The target is the HIT family protein from Candidatus Woesearchaeota archaeon, and the binder is a 67-residue minibinder.

Target sequence: MKENECLFCRLISDRTIILKQSKSFYTIYDISPVNLGHCLIIAKRHVISFFDLSDEESLDLFHLIKELKKSLDDQFSPNGYNIGVNEGKSAGRTVEHLILHLIPRYNGDVINPAGGIRNILKYKG

Starting binder sequence: QEKKELEFKVDAKDDEEAYEAGYSFIKELKKSGYDAVPPPRSDDKGKSKSSDPSKNVYIFYLEVWKQ

A model of the two together, with the target as the first chain:
């Protein structure tokens, strides 16, 4: 998919929905959030894999995540966060553009939160 | 400031078209002097079959209030 055909390459131009941005990334709310304040962190460059980020992009990303967390803390006072990426179709990627999820967590938002990210696989043997 | 929840339905051929419509709607609300934040989904079935067999019905929710 070329950059001009990719929604997430174009979406940065819609400045009214942008929460925060950095040199290499911009952030928006997820339109289908799993919790209040669920955000997407989207690469400005048309890069698909998290593992293709440069060192500079990686440092920029980490800084932006911290800034976004602080804003979400101030706005929503969550009790925790999950951070992740769906790397590859087998991990649930549906869009050929790098998107990270920052998901605020609140006490009681699930009955048994222990294990966290492990719960993306619900099968128990 | 009084918050309202809006249900927003889109007939779209795929996820990207639906997301584009959803974000365009948020953009228009903000231009009209409202803030909008998508609330967490209490039921996660935001996609179902449309009467048009080439499309799906996507359902989005927004919490909206005047700026």
């Amino acid at each position: 998919m070329k950059e001009n055909e990719c929604l997430f390459c174009r979406l940065i131009s819609d400045r009214t929905i942008i929460l925060k941005q950095s040199k290499s990334f911009y952030t928006i709310y997820d339109i289908s959030p799993v919790n209040l304040g669920h955000c997407l962190i989207i690469a400005k460059r048309h890069v698909i894999s998290f593992f293709d980020l440069s060192d500079e992009e990686s440092l920029d990303l980490f800084h932006l995540i911290k800034e976004l967390k602080k804003s979400l803390d101030d706005q929503f006072s969550p009790n925790g966060y999950n951070i992740g990426v769906n790397e590859g179709k087998s991990a649930g990627r549906t869009v050929e553009h790098l998107i990270l999820h920052l998901i605020p967590r609140y006490n009681g938002d699930v009955i048994n939160p222990a294990g966290g990210i492990r719960n993306i696989l619900k099968y128990k043997g | 400031q009084e918050k309202k929840e809006l249900e927003f339905k889109v007939d779209a051929k795929d996820d990207e078209e639906a997301y584009e419509a959803g974000y365009s709607f948020i953009k228009e609300l903000k231009k009209s002097g409202y803030d909008a934040v998508p609330p967490p989904r209490s039921d996660d079935k935001g996609k179902s079959k449309s009467s048009d067999p080439s499309k799906n019905v996507y359902i989005f929710y927004l919490e909206v209030w005047k700026q």

Every structure described here, and every gain, loss or tie, is a computational estimate rather than a laboratory measurement.

The first candidate carries Y23L, in the binder's first helix. The edit is predicted to weaken binding, and the starting design stays as the template. Tyr23 packs against the target's Leu11, Ile17, Ile28 and Ile31, and its side chain hydrogen-bonds to the backbone of Tyr29 and Ile31. With Leu23 the model no longer settles on a reliable placement. A likely reason is that leucine is greasy but has no hydroxyl, so it cannot make those hydrogen bonds.

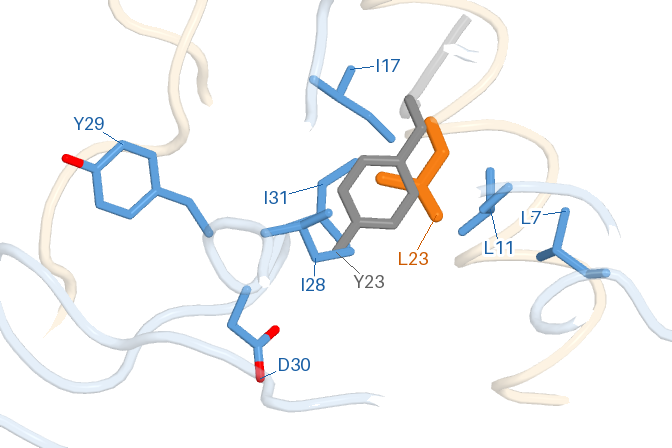
Y23L on the binder, with the target's Leu11, Ile17, Ile28, Tyr29 and Ile31; the old side chain is gray, the new one orange and the target's residues blue. The close-ups each come from a single predicted structure, whose polar contacts are dashed; the discussion ignores those that don't recur across predictions.

The next candidate combines Y19F, in helix 1, with F60K, in the third strand. Predicted affinity falls, and the template is unchanged. Both original side chains rest on the target's Ile31, and neither replacement can be placed with confidence. Lysine's charge probably suits a greasy isoleucine poorly, but the pair alone cannot show which edit does the harm.

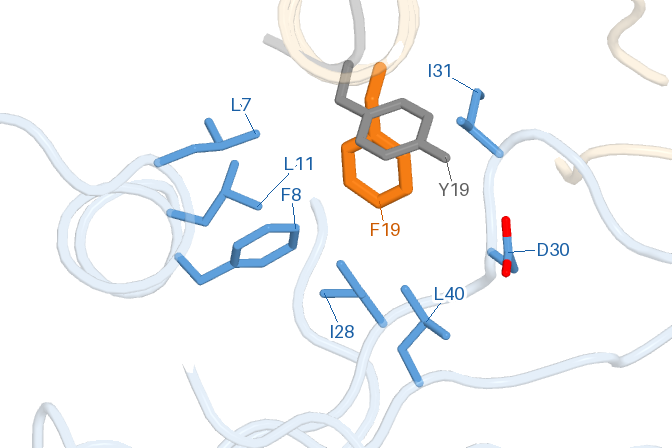
Y19F on the binder, near the target's Leu7 and Ile31.

K30N, late in helix 1, and P38M, in the second strand, are tried together. This candidate scores below the template, which is kept. Lys30 lies against the target's Thr16, while Pro38 packs on Tyr29, Ile31 and Pro33. The variant's pose is too uncertain to show what replaces those contacts. One possibility is that flexible methionine fills the space of rigid proline less well, though shorter Asn30 could equally be at fault.

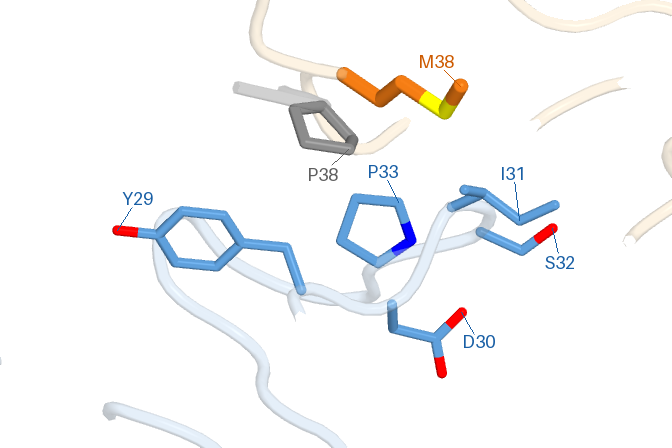
P38M on the binder, with the target's Tyr29, Ile31 and Pro33.

K31L also falls near the end of helix 1. Here the predicted effect is positive, and Leu31 is carried forward into the template. Neither the old lysine nor the new leucine holds a steady contact with the target in these models, so the contacts do not explain the gain.

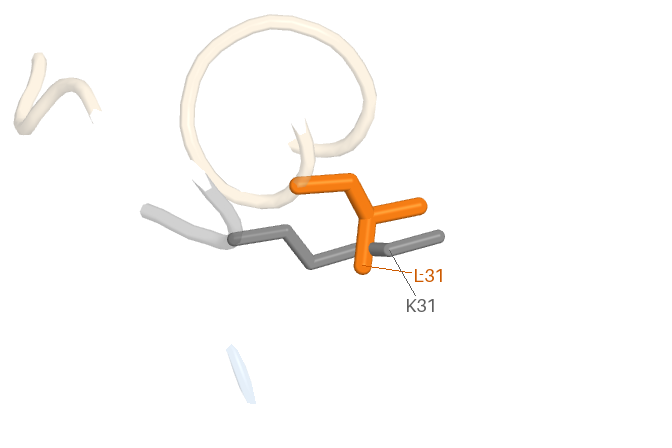
K31L on the binder, with no target residue close enough to be drawn.

The following candidate pairs Y23W with K30L, both in helix 1. Predicted affinity falls by a large margin, and the template stands. Tyr23 again brings its four hydrophobic neighbors and its hydrogen bonds to the backbone of the target's Tyr29 and Ile31; Lys30 touches Thr16. No dependable pose survives the change. Tryptophan is aromatic but bulkier than tyrosine, and may not fit the same pocket, although the partner edit leaves the blame shared.

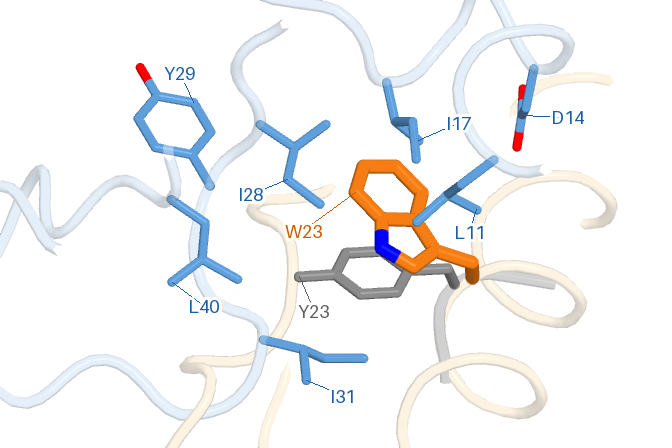
Y23W laid onto the earlier design's pose, with the target's Leu11, Ile17, Ile28, Tyr29 and Ile31.

E16D, early in helix 1, is joined by F60E in strand 3. The pair is predicted to weaken binding, so neither edit is kept. The side chain of Glu16 hydrogen-bonds to the backbone of the target's Leu7 and packs on that residue, while Phe60 covers Ile31. The model cannot place the variant reliably. Setting a charged glutamate against Ile31 is a plausible cause, but the shortened acid at position 16 is not excluded.

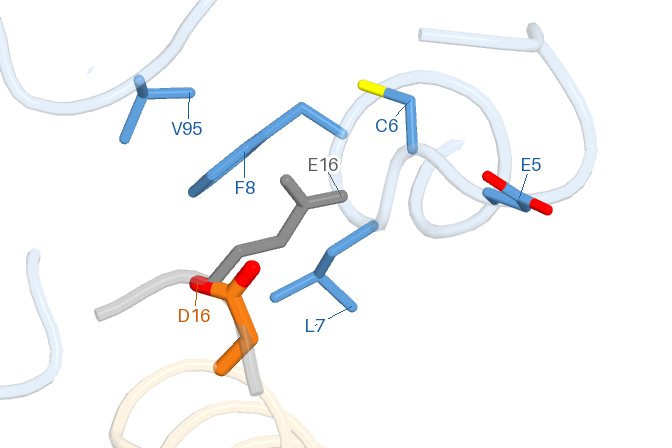
E16D on the binder, near the target's Glu5, Cys6 and Leu7.

I26L exchanges one aliphatic side chain for another of the same size in the middle of helix 1. The candidate scores far above the template and replaces it. Ile26 packs on the target's Ile17 and Ile31; Leu26 keeps Ile17 but loses its clear contact with Ile31. The contact list therefore gives no reason for so large a gain. Leucine's different branching may suit the surroundings better, but that is only a guess.

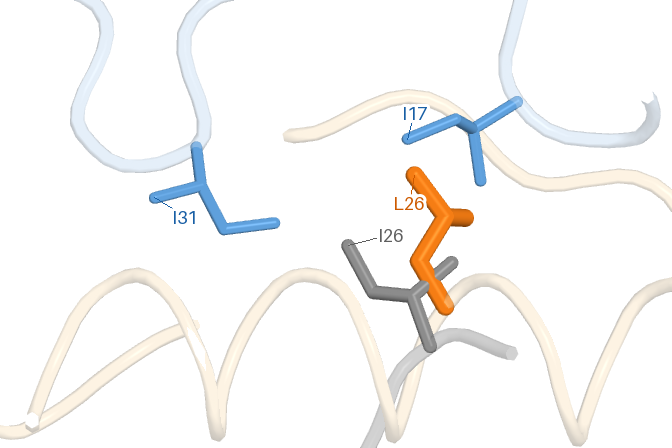
I26L on the binder, with the target's Ile17 and Ile31.

Y19F now appears by itself. The predicted effect is neutral, and the template keeps Tyr19. Tyrosine and phenylalanine both pack on the target's Ile31, which suggests that the aromatic ring matters here and the hydroxyl adds little. It also shifts suspicion for the earlier pair toward F60K.

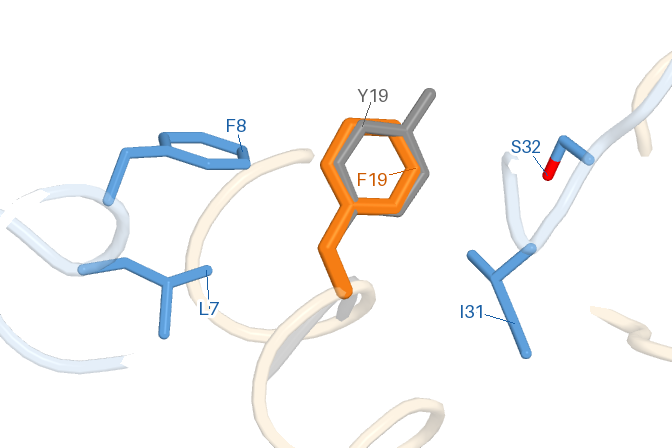
Y19F on the binder, with the target's Leu7, Ile31 and Ser32.

E20I in helix 1 and P38I in strand 2 make up the next candidate. The predicted effect is strongly negative, and both edits are dropped. Glu20 packs on the target's Leu7 and forms a salt bridge with Arg10; Pro38 packs on Tyr29, Ile31 and Pro33. The new pose is not trustworthy. Uncharged isoleucine cannot form a salt bridge with Arg10, which may account for part of the loss, but P38I may contribute too.

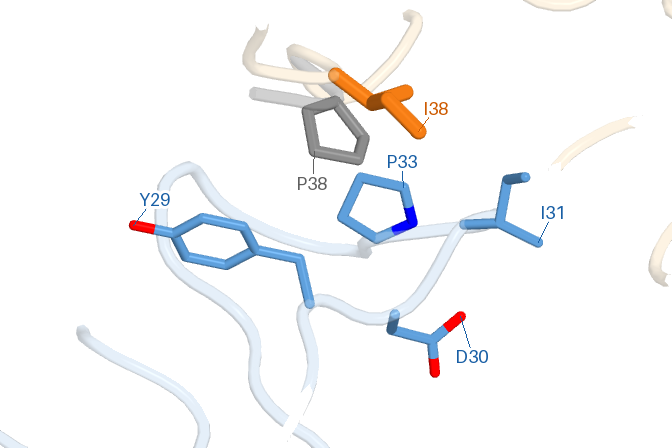
P38I on the binder, with the target's Tyr29, Asp30, Ile31 and Pro33.

E20L tests position 20 without a partner. It is predicted to weaken binding, and Glu20 remains. This time the pose is clear: Leu20 still packs on the target's Leu7, but the salt bridge with Arg10 is gone. The likely reading is that greasy contact alone does not make up for the lost charge pairing.

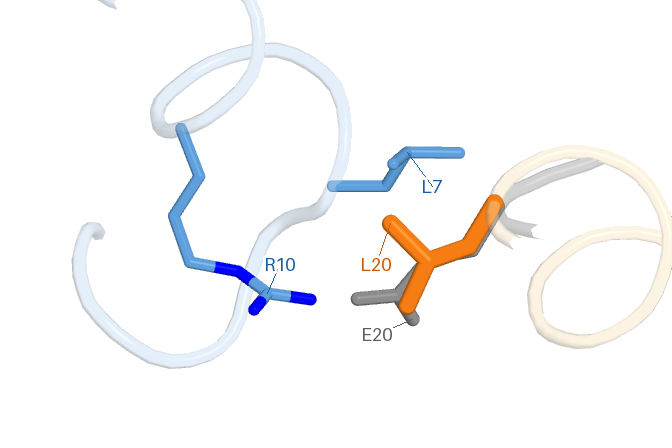
E20L on the binder, with the target's Leu7 and Arg10.

K30R keeps the positive charge at position 30 but enlarges the side chain. The candidate scores below the template, which retains Lys30. That lysine packs on the target's Thr16; Arg30 does the same and adds a hydrogen bond to the backbone of Thr16. By contacts alone this should be no worse, so the loss is unexplained.

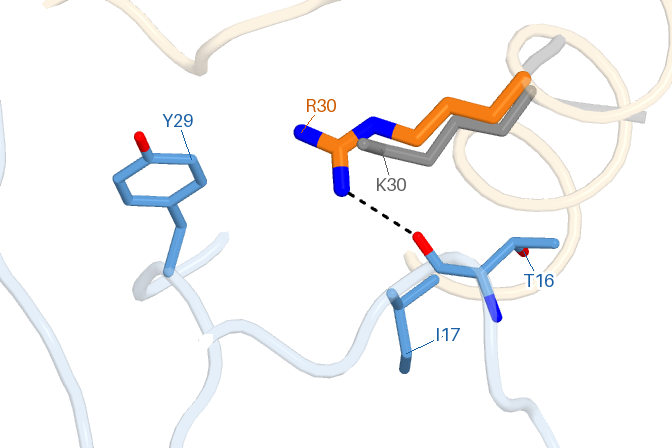
K30R on the binder, with the target's Thr16 and Ile17.

K30L removes the charge at the same position. Predicted affinity is essentially unchanged, and the template stays as it is. Leu30 packs on the target's Thr16, as the lysine does, and also reaches Ile17. Added greasy contact may be offset by the loss of a charged, water-friendly group. The tie also makes Y23W the likelier source of the earlier large loss.

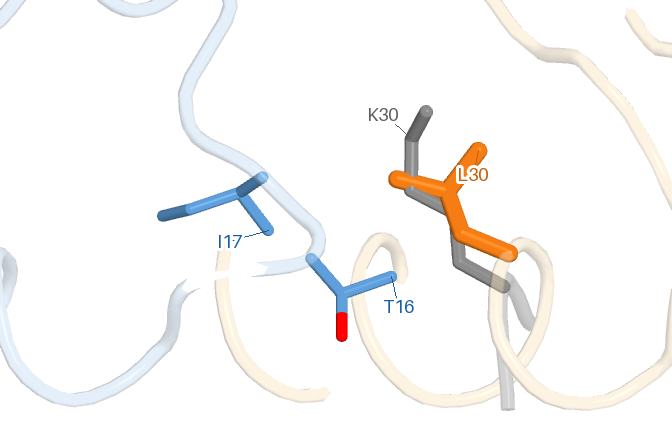
K30L on the binder, with the target's Thr16 and Ile17.

P39I, in the loop after strand 2, comes together with L62F in strand 3. This candidate scores above the template and becomes the new one. Pro39 only grazes the target's Pro33, and Ile39 adds a similarly light touch on Leu36. Leu62 is at the margin of Ile31, whereas Phe62 packs on it firmly. Nearby, Leu26 regains Ile31, Pro38 gains Asp30, and Pro40 trades Leu36 for Pro33. The larger aromatic ring is a reasonable explanation, but the two edits are not separated.

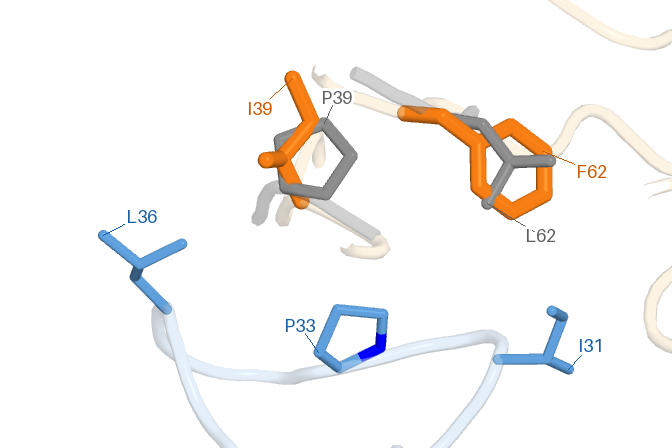
P39I and L62F on the binder, with the target's Ile31, Pro33 and Leu36.

K55L lies in a binder loop. It scores level with the template, so Lys55 is kept. Neither side chain has a steady contact with the target, which fits the lack of effect.

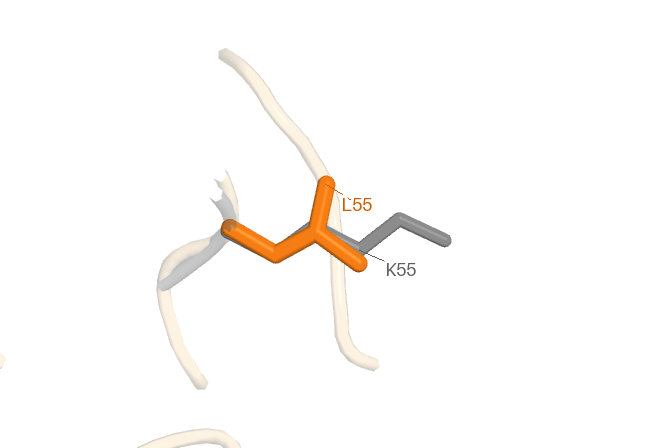
K55L on the binder, with no target residue close enough to be drawn.

K30L returns alongside S51A, a loop edit. The predicted effect is again negligible, and neither edit is adopted. Leu30 covers the target's Thr16 and Ile17 as before, while position 51 has no steady contact in either form. Val37 swaps Leu36 for Phe76, with no visible benefit.

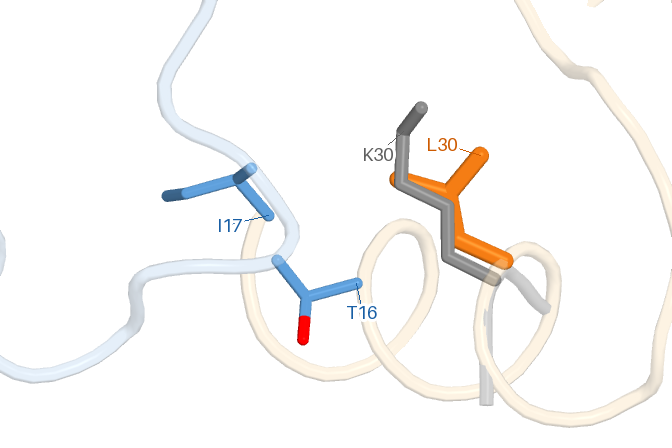
K30L on the binder, with the target's Thr16 and Ile17.

Y19F is repeated on the updated template. Predicted affinity neither rises nor falls appreciably, and Tyr19 stays. Phe19 still packs on the target's Ile31, although Leu26 loses its contact there. The result again suggests that the ring is enough at this position.

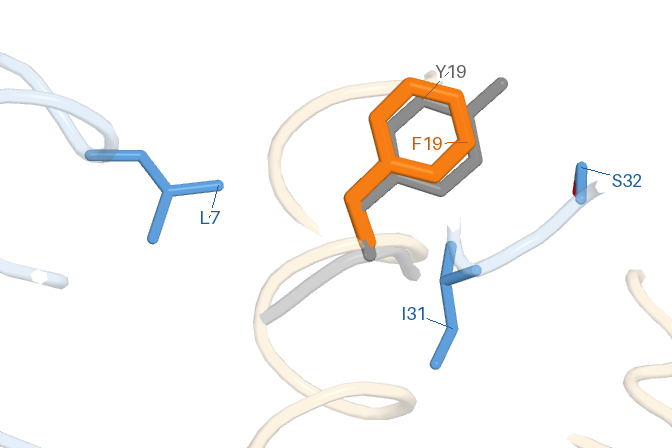
Y19F on the binder, with the target's Leu7, Ile31 and Ser32.

Y19F and K30L are then combined. The candidate is predicted to bind about as well as the template, which is retained. Phe19 holds the target's Ile31, and Leu30 spans Thr16 and Ile17. Two replacements that are neutral singly remain neutral together.

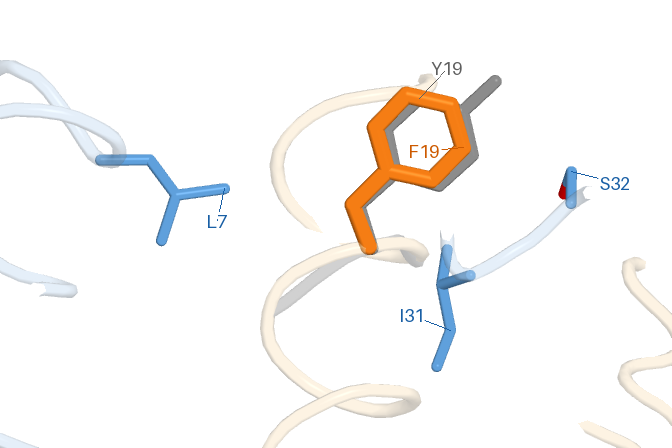
Y19F on the binder, with the target's Leu7, Ile31 and Ser32.

E16D is now examined alone. Its predicted effect is close to nil, and Glu16 remains. Asp16, one carbon shorter, only brushes the target's Leu7 and loses the hydrogen bond to its backbone. That contact therefore seems to contribute little, and F60E becomes the likelier cause of the earlier pair's loss.

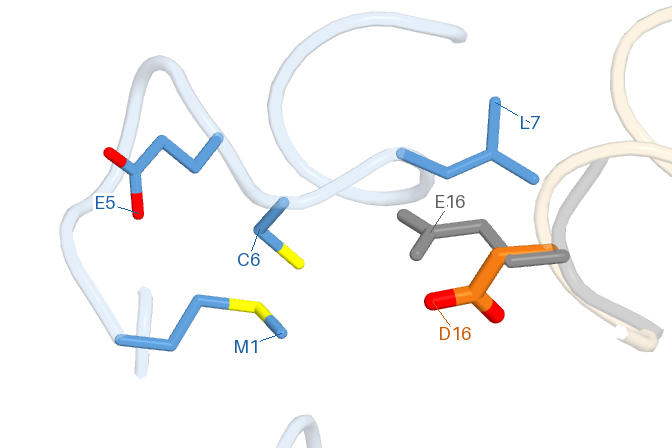
E16D on the binder, with the target's Glu5, Cys6 and Leu7.

The best design is thus the template carrying K31L, I26L, P39I and L62F, predicted to bind far more strongly than the starting design.

Final binder sequence: QEKKELEFKVDAKDDEEAYEAGYSFLKELKLSGYDAVPIPRSDDKGKSKSSDPSKNVYIFYFEVWKQ

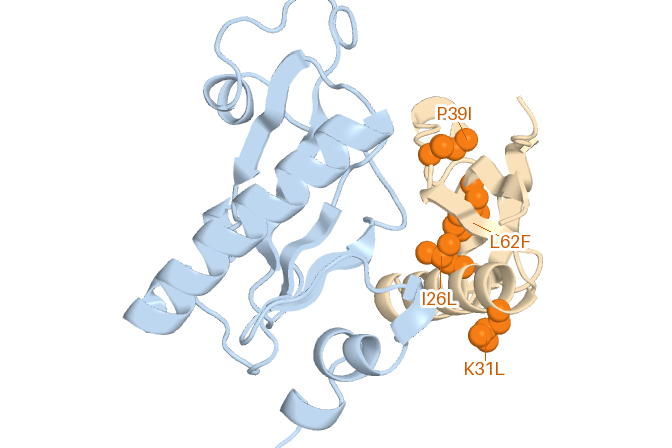
The whole complex, with the target pale blue, the binder pale orange, and the side chains that differ from the start shown as orange spheres.

The predictions favor a binder that covers the target's greasy patch around Ile17, Ile28 and Ile31 while pairing with the charges at its edge. Position 23 carries much of this and favors tyrosine, which joins an aromatic ring to a hydrogen-bonding hydroxyl; leucine loses, and tryptophan probably does too. Position 19 accepts tyrosine or phenylalanine. Leucine is strongly preferred to isoleucine at position 26. Phenylalanine looks best kept at position 60, where lysine and glutamate both appear in losing pairs, and it may also help at position 62, though P39I shares that credit. Position 20 needs an acid to face the target's Arg10. Lys27, never varied here, forms a similar salt bridge with Asp14 and is sensibly left alone. Position 16 tolerates either acid. Position 30 takes lysine or leucine equally well, but not arginine, and leucine is favored at position 31 for reasons the contacts leave open. Pro38 is safest unchanged, since both of its replacements come in losing pairs, though neither is tested alone. Above all, avoid placing charge against Ile31 or giving up the pairing with Arg10 for more grease.